The starting design was a 122-residue nanobody that sat against strands and loops of its target, a von Hippel-Lindau disease tumour suppressor beta domain-containing protein from Agaricomycetidae. All structures and binding changes described here were computed, not measured.

Target sequence: MASPQRIDGAAHGNLVNILPIGAYNEPSVRSANSNTQTNIAFVNFRANPVHIWWRSFDAQRVSYGVVAANGGRQDMRTYLTHPWVVTDEESGEALGVWMPIPEGGLVVVT

Starting nanobody: EVQLVESGGGVVQPGGSLRLSCAASGFTFSRYSMYWYRQAAGIERELIASISFDGSTYYVDSVKGRFTISRDNSENTMYLQMNSLRAEDTGLYYCARPRHPGAPGSKDFDYWGQGTLVTVSS

Predicted starting complex, target first:
Amino acid sequence: MASPQRIDGAAHGNLVNILPIGAYNEPSVRSANSNTQTNIAFVNFRANPVHIWWRSFDAQRVSYGVVAANGGRQDMRTYLTHPWVVTDEESGEALGVWMPIPEGGLVVVT
Amino acid sequence: EVQLVESGGGVVQPGGSLRLSCAASGFTFSRYSMYWYRQAAGIERELIASISFDGSTYYVDSVKGRFTISRDNSENTMYLQMNSLRAEDTGLYYCARPRHPGAPGSKDFDYWGQGTLVTVSS
Repeated sequence: MASPQRIDGAAHGNLVNILPIGAYNEPSVRSANSNTQTNIAFVNFRANPVHIWWRSFDAQRVSYGVVAANGGRQDMRTYLTHPWVVTDEESGEALGVWMPIPEGGLVVVT
Repeated sequence: EVQLVESGGGVVQPGGSLRLSCAASGFTFSRYSMYWYRQAAGIERELIASISFDGSTYYVDSVKGRFTISRDNSENTMYLQMNSLRAEDTGLYYCARPRHPGAPGSKDFDYWGQGTLVTVSS
């Protein structure tokens, strides 16, 4: 029962770390419905900036901006079923796909 | 041409009610999450409520329990029922369409209505 890590700038509640599904799974996932609201936060511990993308109902990436290197953070509202993709900002390499969770998810990018 | 037209604003006493409408045209309304924003004089627009294309709702804390967002896809119209109105609810109320259908917590809007004025005064 480890408490979720709270990062400065967090909006609400305790967030629970979520593990990615591998980036090769991106073509097989897309937003399916907006029935259950939740939260997600991205914390970037890499030395390079990363880009966060929402995977739409039409299976397209939609930009939600850049998370700065070395501890940058971005919090947002989302829904269960809505996949999020993180890419290295400089290379474009997909680092993973994260699925939100009911508790509120913390995506730790390393 | 995409159009969003708000109506239903007016002058009301504290504790009163108003119902706003946002009539949409020029796009497939049922595919889009829709948003209500409000702007008080001298302040940036602030999110009030949103409704996803499949009916899930979100409200900012200051209006929870007092405001109800809804939609009628057959009439291409979104509504905001505002009850227990307070002086701080005074402002220009806008509906907005996100650039990407269904985008969660969108802050990227490609169309806005002209706004409808709500004045809550004694």

In the binder's CDR3, P104 nestled among target W54, Y64, T78, Y79 and W84 and made a backbone hydrogen bond to Y64, while A103 rested on target W54 and H100 on target V62. In CDR2, F53 met target F57, D54 and S56 hydrogen-bonded to the backbone of target S34, the T57 backbone bonded to target Q37, and Y58 lay against target Q37 and R77. R31 of CDR1 formed a salt bridge with target D58. Each trial mutated the best design so far, called the template.

Trial 1 made G102V in CDR3, and predicted binding fell sharply. The glycine had grazed target W54, F57 and H82; with valine, no reliable complex could be modelled. There may have been no room for a branched side chain, or the loop may have needed glycine's backbone freedom.

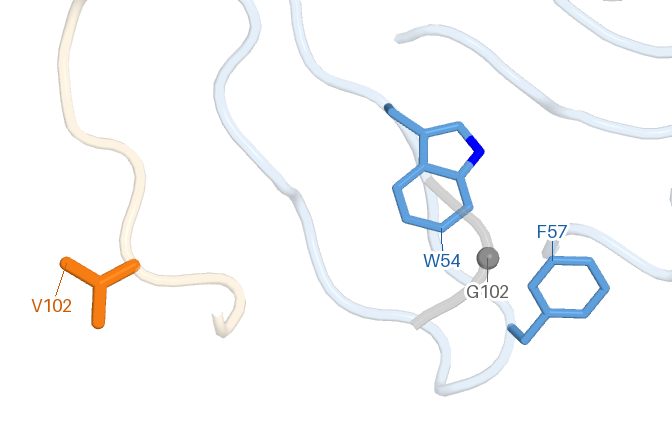
G102V overlaid on the template pose near target W54 and F57, with the old residue gray, the new orange and target residues blue. These views use one predicted model apiece and draw its polar contacts as dashes; some don't hold up in repeat predictions, and the text doesn't count them.

In trial 2, the A103V variant's predicted affinity sank far below the template's. Alanine had rested on target W54, whereas valine left the binder's placement uncertain, suggesting space for little more than a methyl group beside that ring.

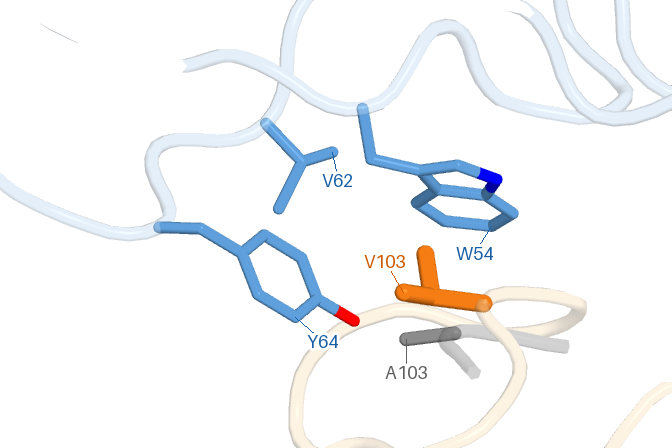
A103V overlaid on the template pose near target W54, V62 and Y64.

Calculations for trial 3 indicated that F53P+D54G favored complex formation. Position 53 gave up its packing against target F57, position 54 lost its bond and packing with target S34, and both now only brushed the target loop. Binder T57 also lost its bond to target Q37. In exchange, binder S52 bonded to the backbone of target S34 and settled against S34 and Y79. Proline and glycine often suit turns and may have reshaped CDR2, though neither could be credited alone. This variant became the template.

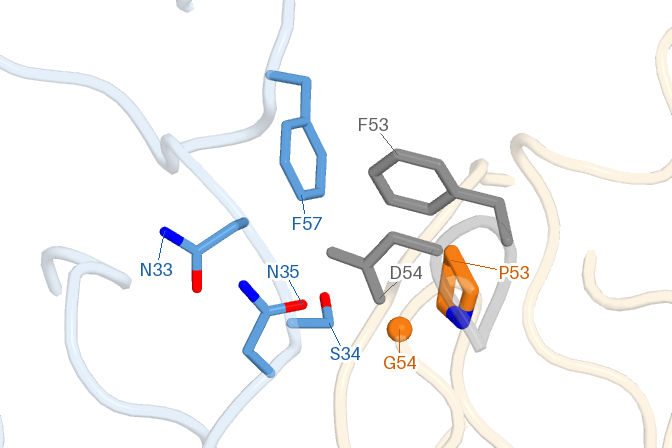
F53P+D54G beside target N33, S34, N35 and F57.

For trial 4, S50G+S56G, the verdict was much poorer predicted binding. In CDR2, S50 had lightly touched target R77, and S56 target S34, N35, Q37 and Y79. Such faint contacts hardly explained why the variant found no settled position; the added glycines perhaps loosened the loop.

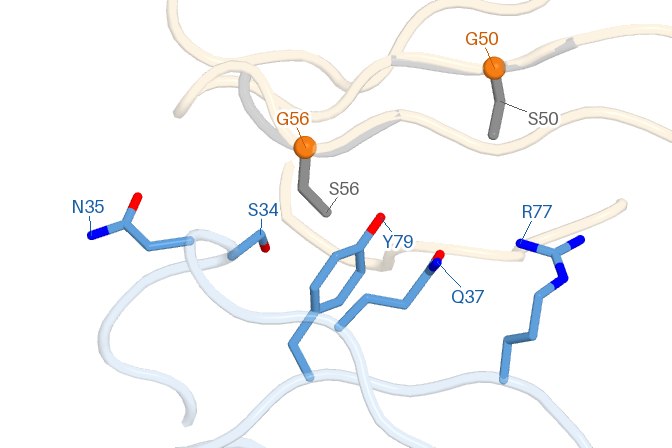
S50G+S56G overlaid on the template pose near target S34, Q37, R77 and Y79.

The consequence of P104F, in trial 5, was greatly weakened binding in the model. Proline had fitted among target W54, Y64, T78, Y79 and W84, but phenylalanine yielded no credible complex. Its larger ring probably overfilled this aromatic pocket.

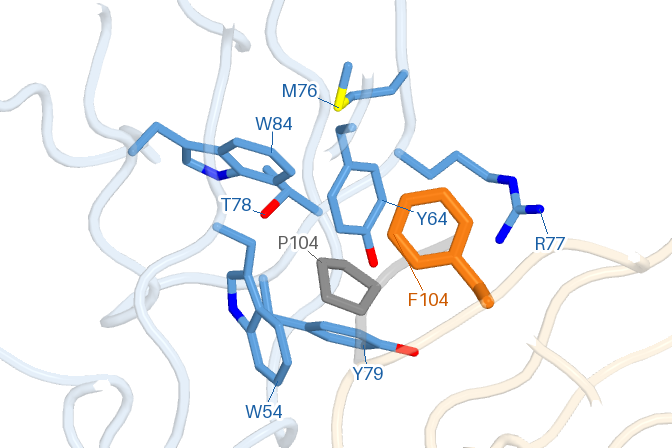
P104F overlaid on the template pose near target W54, Y64, Y79 and W84.

With S56N+A103M in trial 6, expected binding went down steeply. Light CDR2 contacts around target S34 and alanine's fit against target W54 gave way to an uncertain arrangement. Crowding at binder position 103 would agree with trial 2, but the two mutations were not separated.

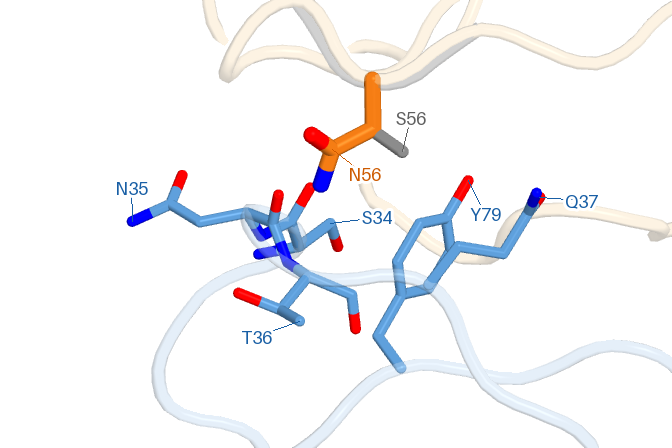
S56N overlaid on the template pose near target S34, N35, Q37 and Y79.

In trial 7, the P104A variant's computed affinity dropped far below the template's. Without proline in the aromatic pocket, the binder could not be placed reliably. Since both a larger and a smaller residue fared badly, proline's particular shape and backbone restraint probably mattered.

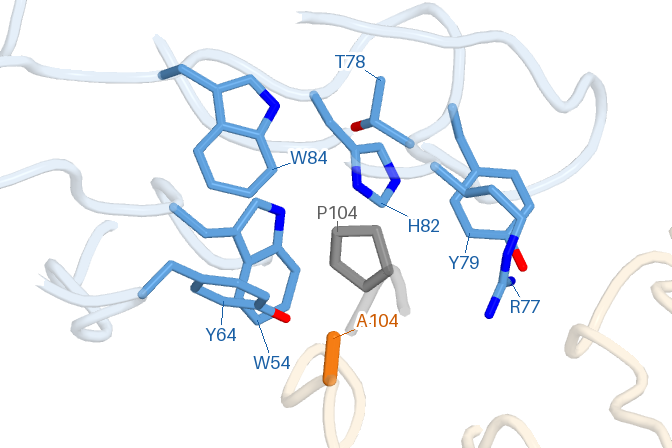
P104A overlaid on the template pose near target W54, Y64, Y79 and W84.

Calculations for trial 8 indicated that G54D strongly disfavored complex formation. Glycine had skimmed target S34 and N35, and restoring aspartate left no dependable binding mode. Yet that aspartate had bonded to target S34 in the starting design, next to binder F53. Its effect apparently depended on its neighbour, with P53 perhaps requiring a glycine to complete the turn.

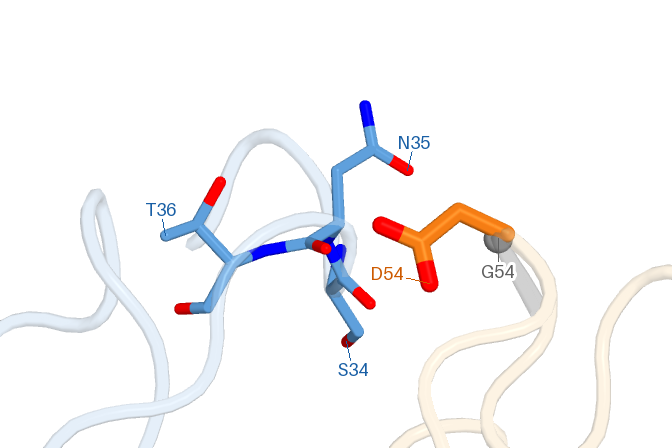
G54D overlaid on the template pose near target S34, N35 and T36.

For trial 9, S52M, the verdict was essentially unchanged predicted binding. Methionine kept serine's packing against target S34 and Y79 but lost its hydrogen bond. Binder S56 gained bonds to the backbone of target S34 and N35, while binder G102 lost a backbone bond to target S34 and binder P104 its packing against target T78. Gains and losses seemed to cancel, and the template was retained.

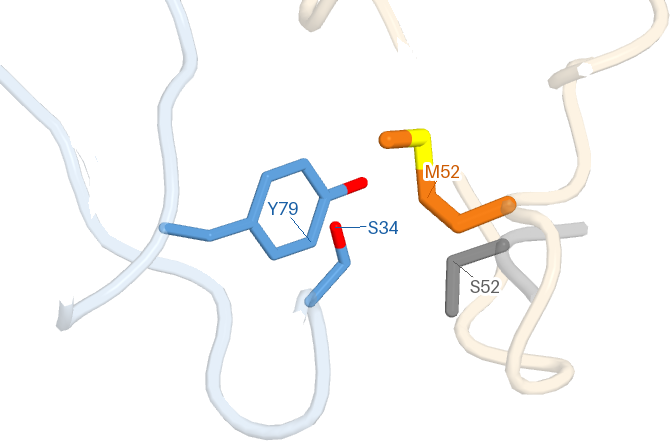
S52M beside target S34 and Y79.

The consequence of S52A+G54D, in trial 10, was much weaker modelled binding. No trustworthy interface replaced the CDR2 contacts with target S34, N35 and Y79. Alanine lacks serine's hydroxyl, but G54D alone had already been very damaging, so the cost of S52A remained unknown.

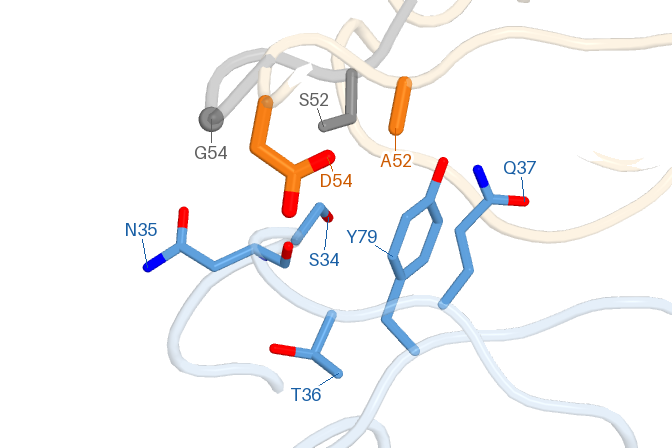
S52A+G54D beside target S34, N35 and Y79.

With S56L+P101F in trial 11, predicted binding fell a long way. Binder S56 had lain at the fringe of the target's S34 loop, and P101 in CDR3 had grazed target W54 and F57. The variant had no well-defined placement, possibly because of the added bulk or the loss of proline's rigidity.

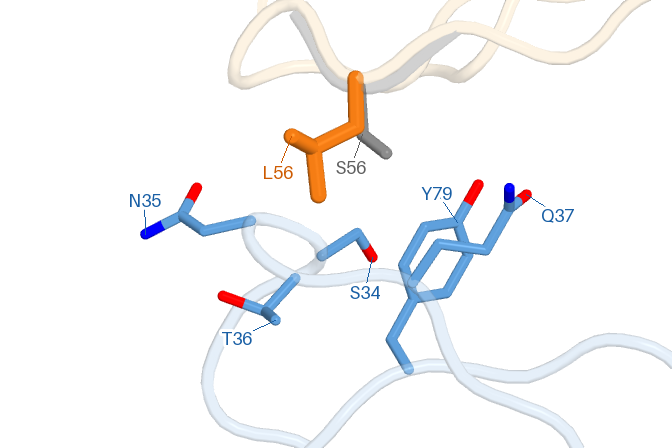
S56L overlaid on the template pose near target S34, N35, Q37 and Y79.

In trial 12, the S50Q+G54L variant's expected affinity sank far below the template's. The serine had only brushed target R77, and the glycine target S34 and N35, yet their replacements gave no convincing complex. Losing the turn's glycine was a plausible cause, as in trial 8, though S50Q could have contributed.

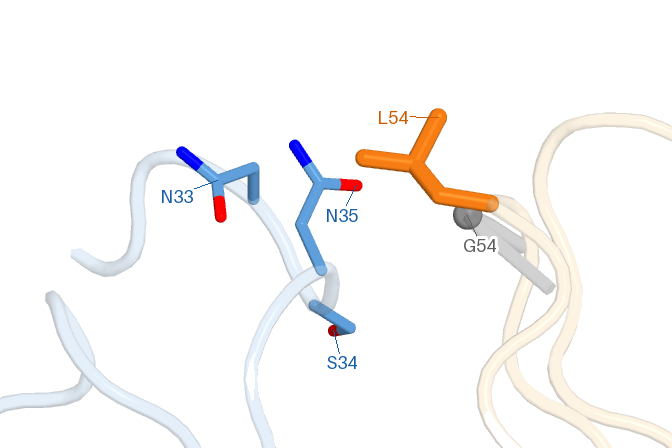
G54L overlaid on the template pose near target N33, S34 and N35.

Calculations for trial 13 indicated that S52H strongly disfavored complex formation. Serine had bonded to target S34 and lain against target Y79; histidine left the binding mode unresolved. A rigid ring perhaps could not adapt to a space that flexible methionine had managed to occupy.

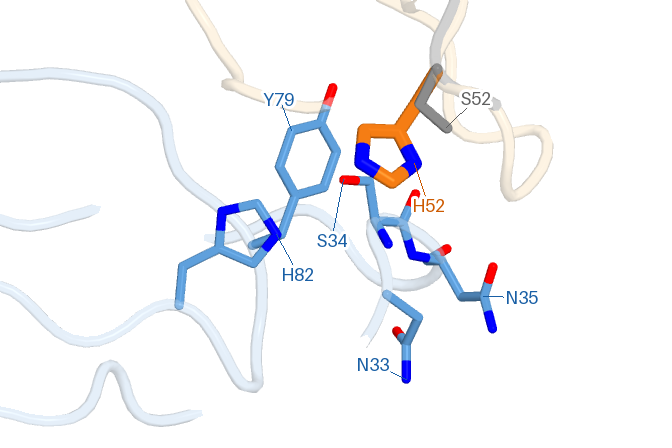
S52H overlaid on the template pose near target S34, Y79 and H82.

For trial 14, P53S, the verdict was improved predicted binding. Serine, like proline, made only glancing contact with target S34, and binder G102 lost its backbone bond to that residue. The contacts therefore did not explain the gain. The variant, carrying S53 and G54, became the template.

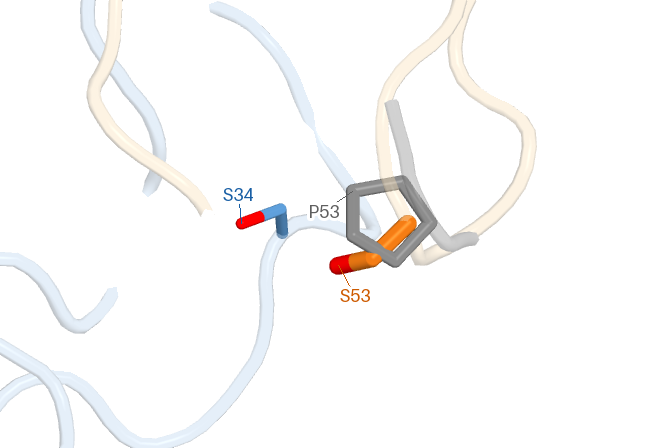
P53S beside target S34.

The consequence of S52I+Y58H, in trial 15, was severely weakened binding in the model. The variant could not be positioned with confidence. Isoleucine removed the hydroxyl suited to bonding with target S34, and histidine replaced the tyrosine lying against target R77; either could have been responsible.

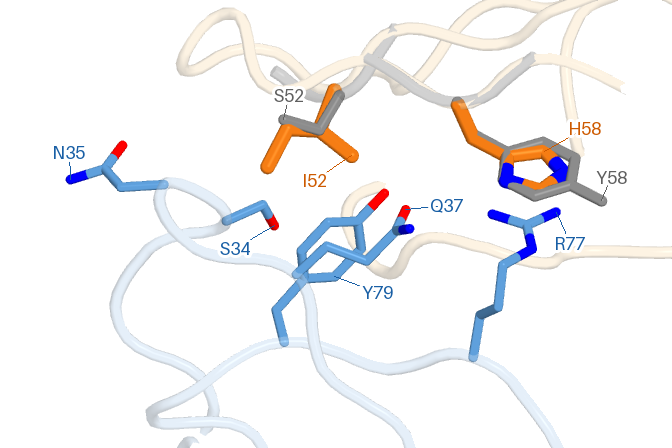
S52I+Y58H overlaid on the template pose near target S34, R77 and Y79.

With Y58R+G105D in trial 16, computed binding went down sharply. Binder Y58 had leaned on target R77, which G105 in CDR3 also grazed, and no reliable complex remained. Arginine may have repelled that like-charged residue, or aspartate may have distorted the loop beside binder P104.

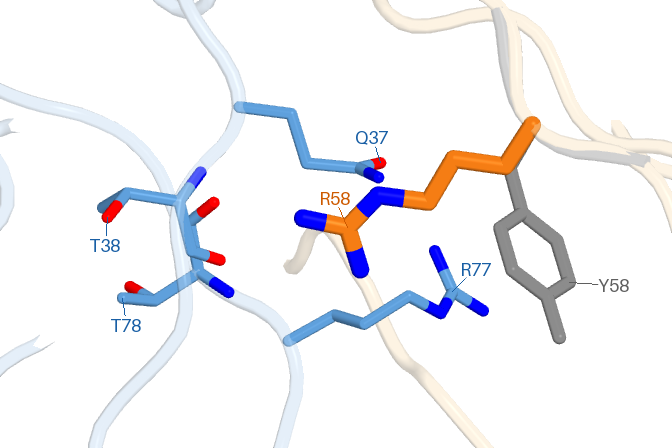
Y58R overlaid on the template pose near target Q37, T38, R77 and T78.

The best design was that of trial 14. It differed from the start by F53S+D54G and was predicted to bind far better, with a confidently modelled interface.

Final nanobody: EVQLVESGGGVVQPGGSLRLSCAASGFTFSRYSMYWYRQAAGIERELIASISSGGSTYYVDSVKGRFTISRDNSENTMYLQMNSLRAEDTGLYYCARPRHPGAPGSKDFDYWGQGTLVTVSS

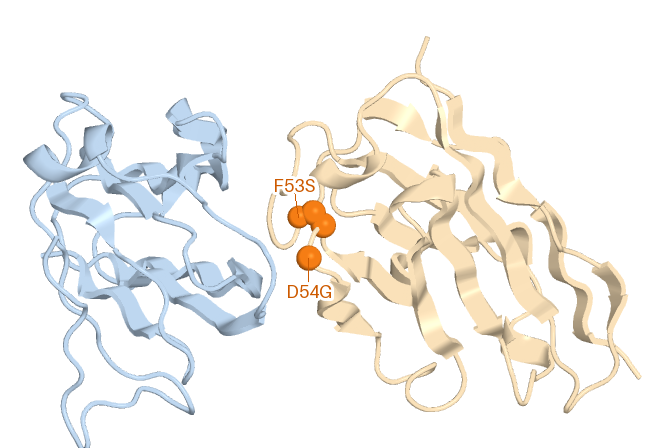
The final complex, with the target pale blue, the binder pale orange and the mutated positions of F53S+D54G as orange spheres.

Against this target, the predictions favored a compact CDR3: proline at 104 among target W54, Y64, Y79 and W84, alanine at 103 against target W54, and glycine at 102. In CDR2 they favored serine at 52, bonded to the backbone of target S34 and resting on target Y79, although methionine was tolerated, followed by small residues, serine at 53 and glycine at 54. The interface also retained an aromatic Y58 against target R77, H100 against target V62 and a positive R31 opposite target D58, none of which was tested alone.

The predictions argued against valine at binder position 102 or 103, replacing P104, histidine at 52, and aspartate at 54 after a proline. Every paired mutation involving binder position 50, 56, 58, 101 or 105 also fared badly, although individual blame could not be assigned. Even where a small residue made little contact, enlarging it was often costly in the model.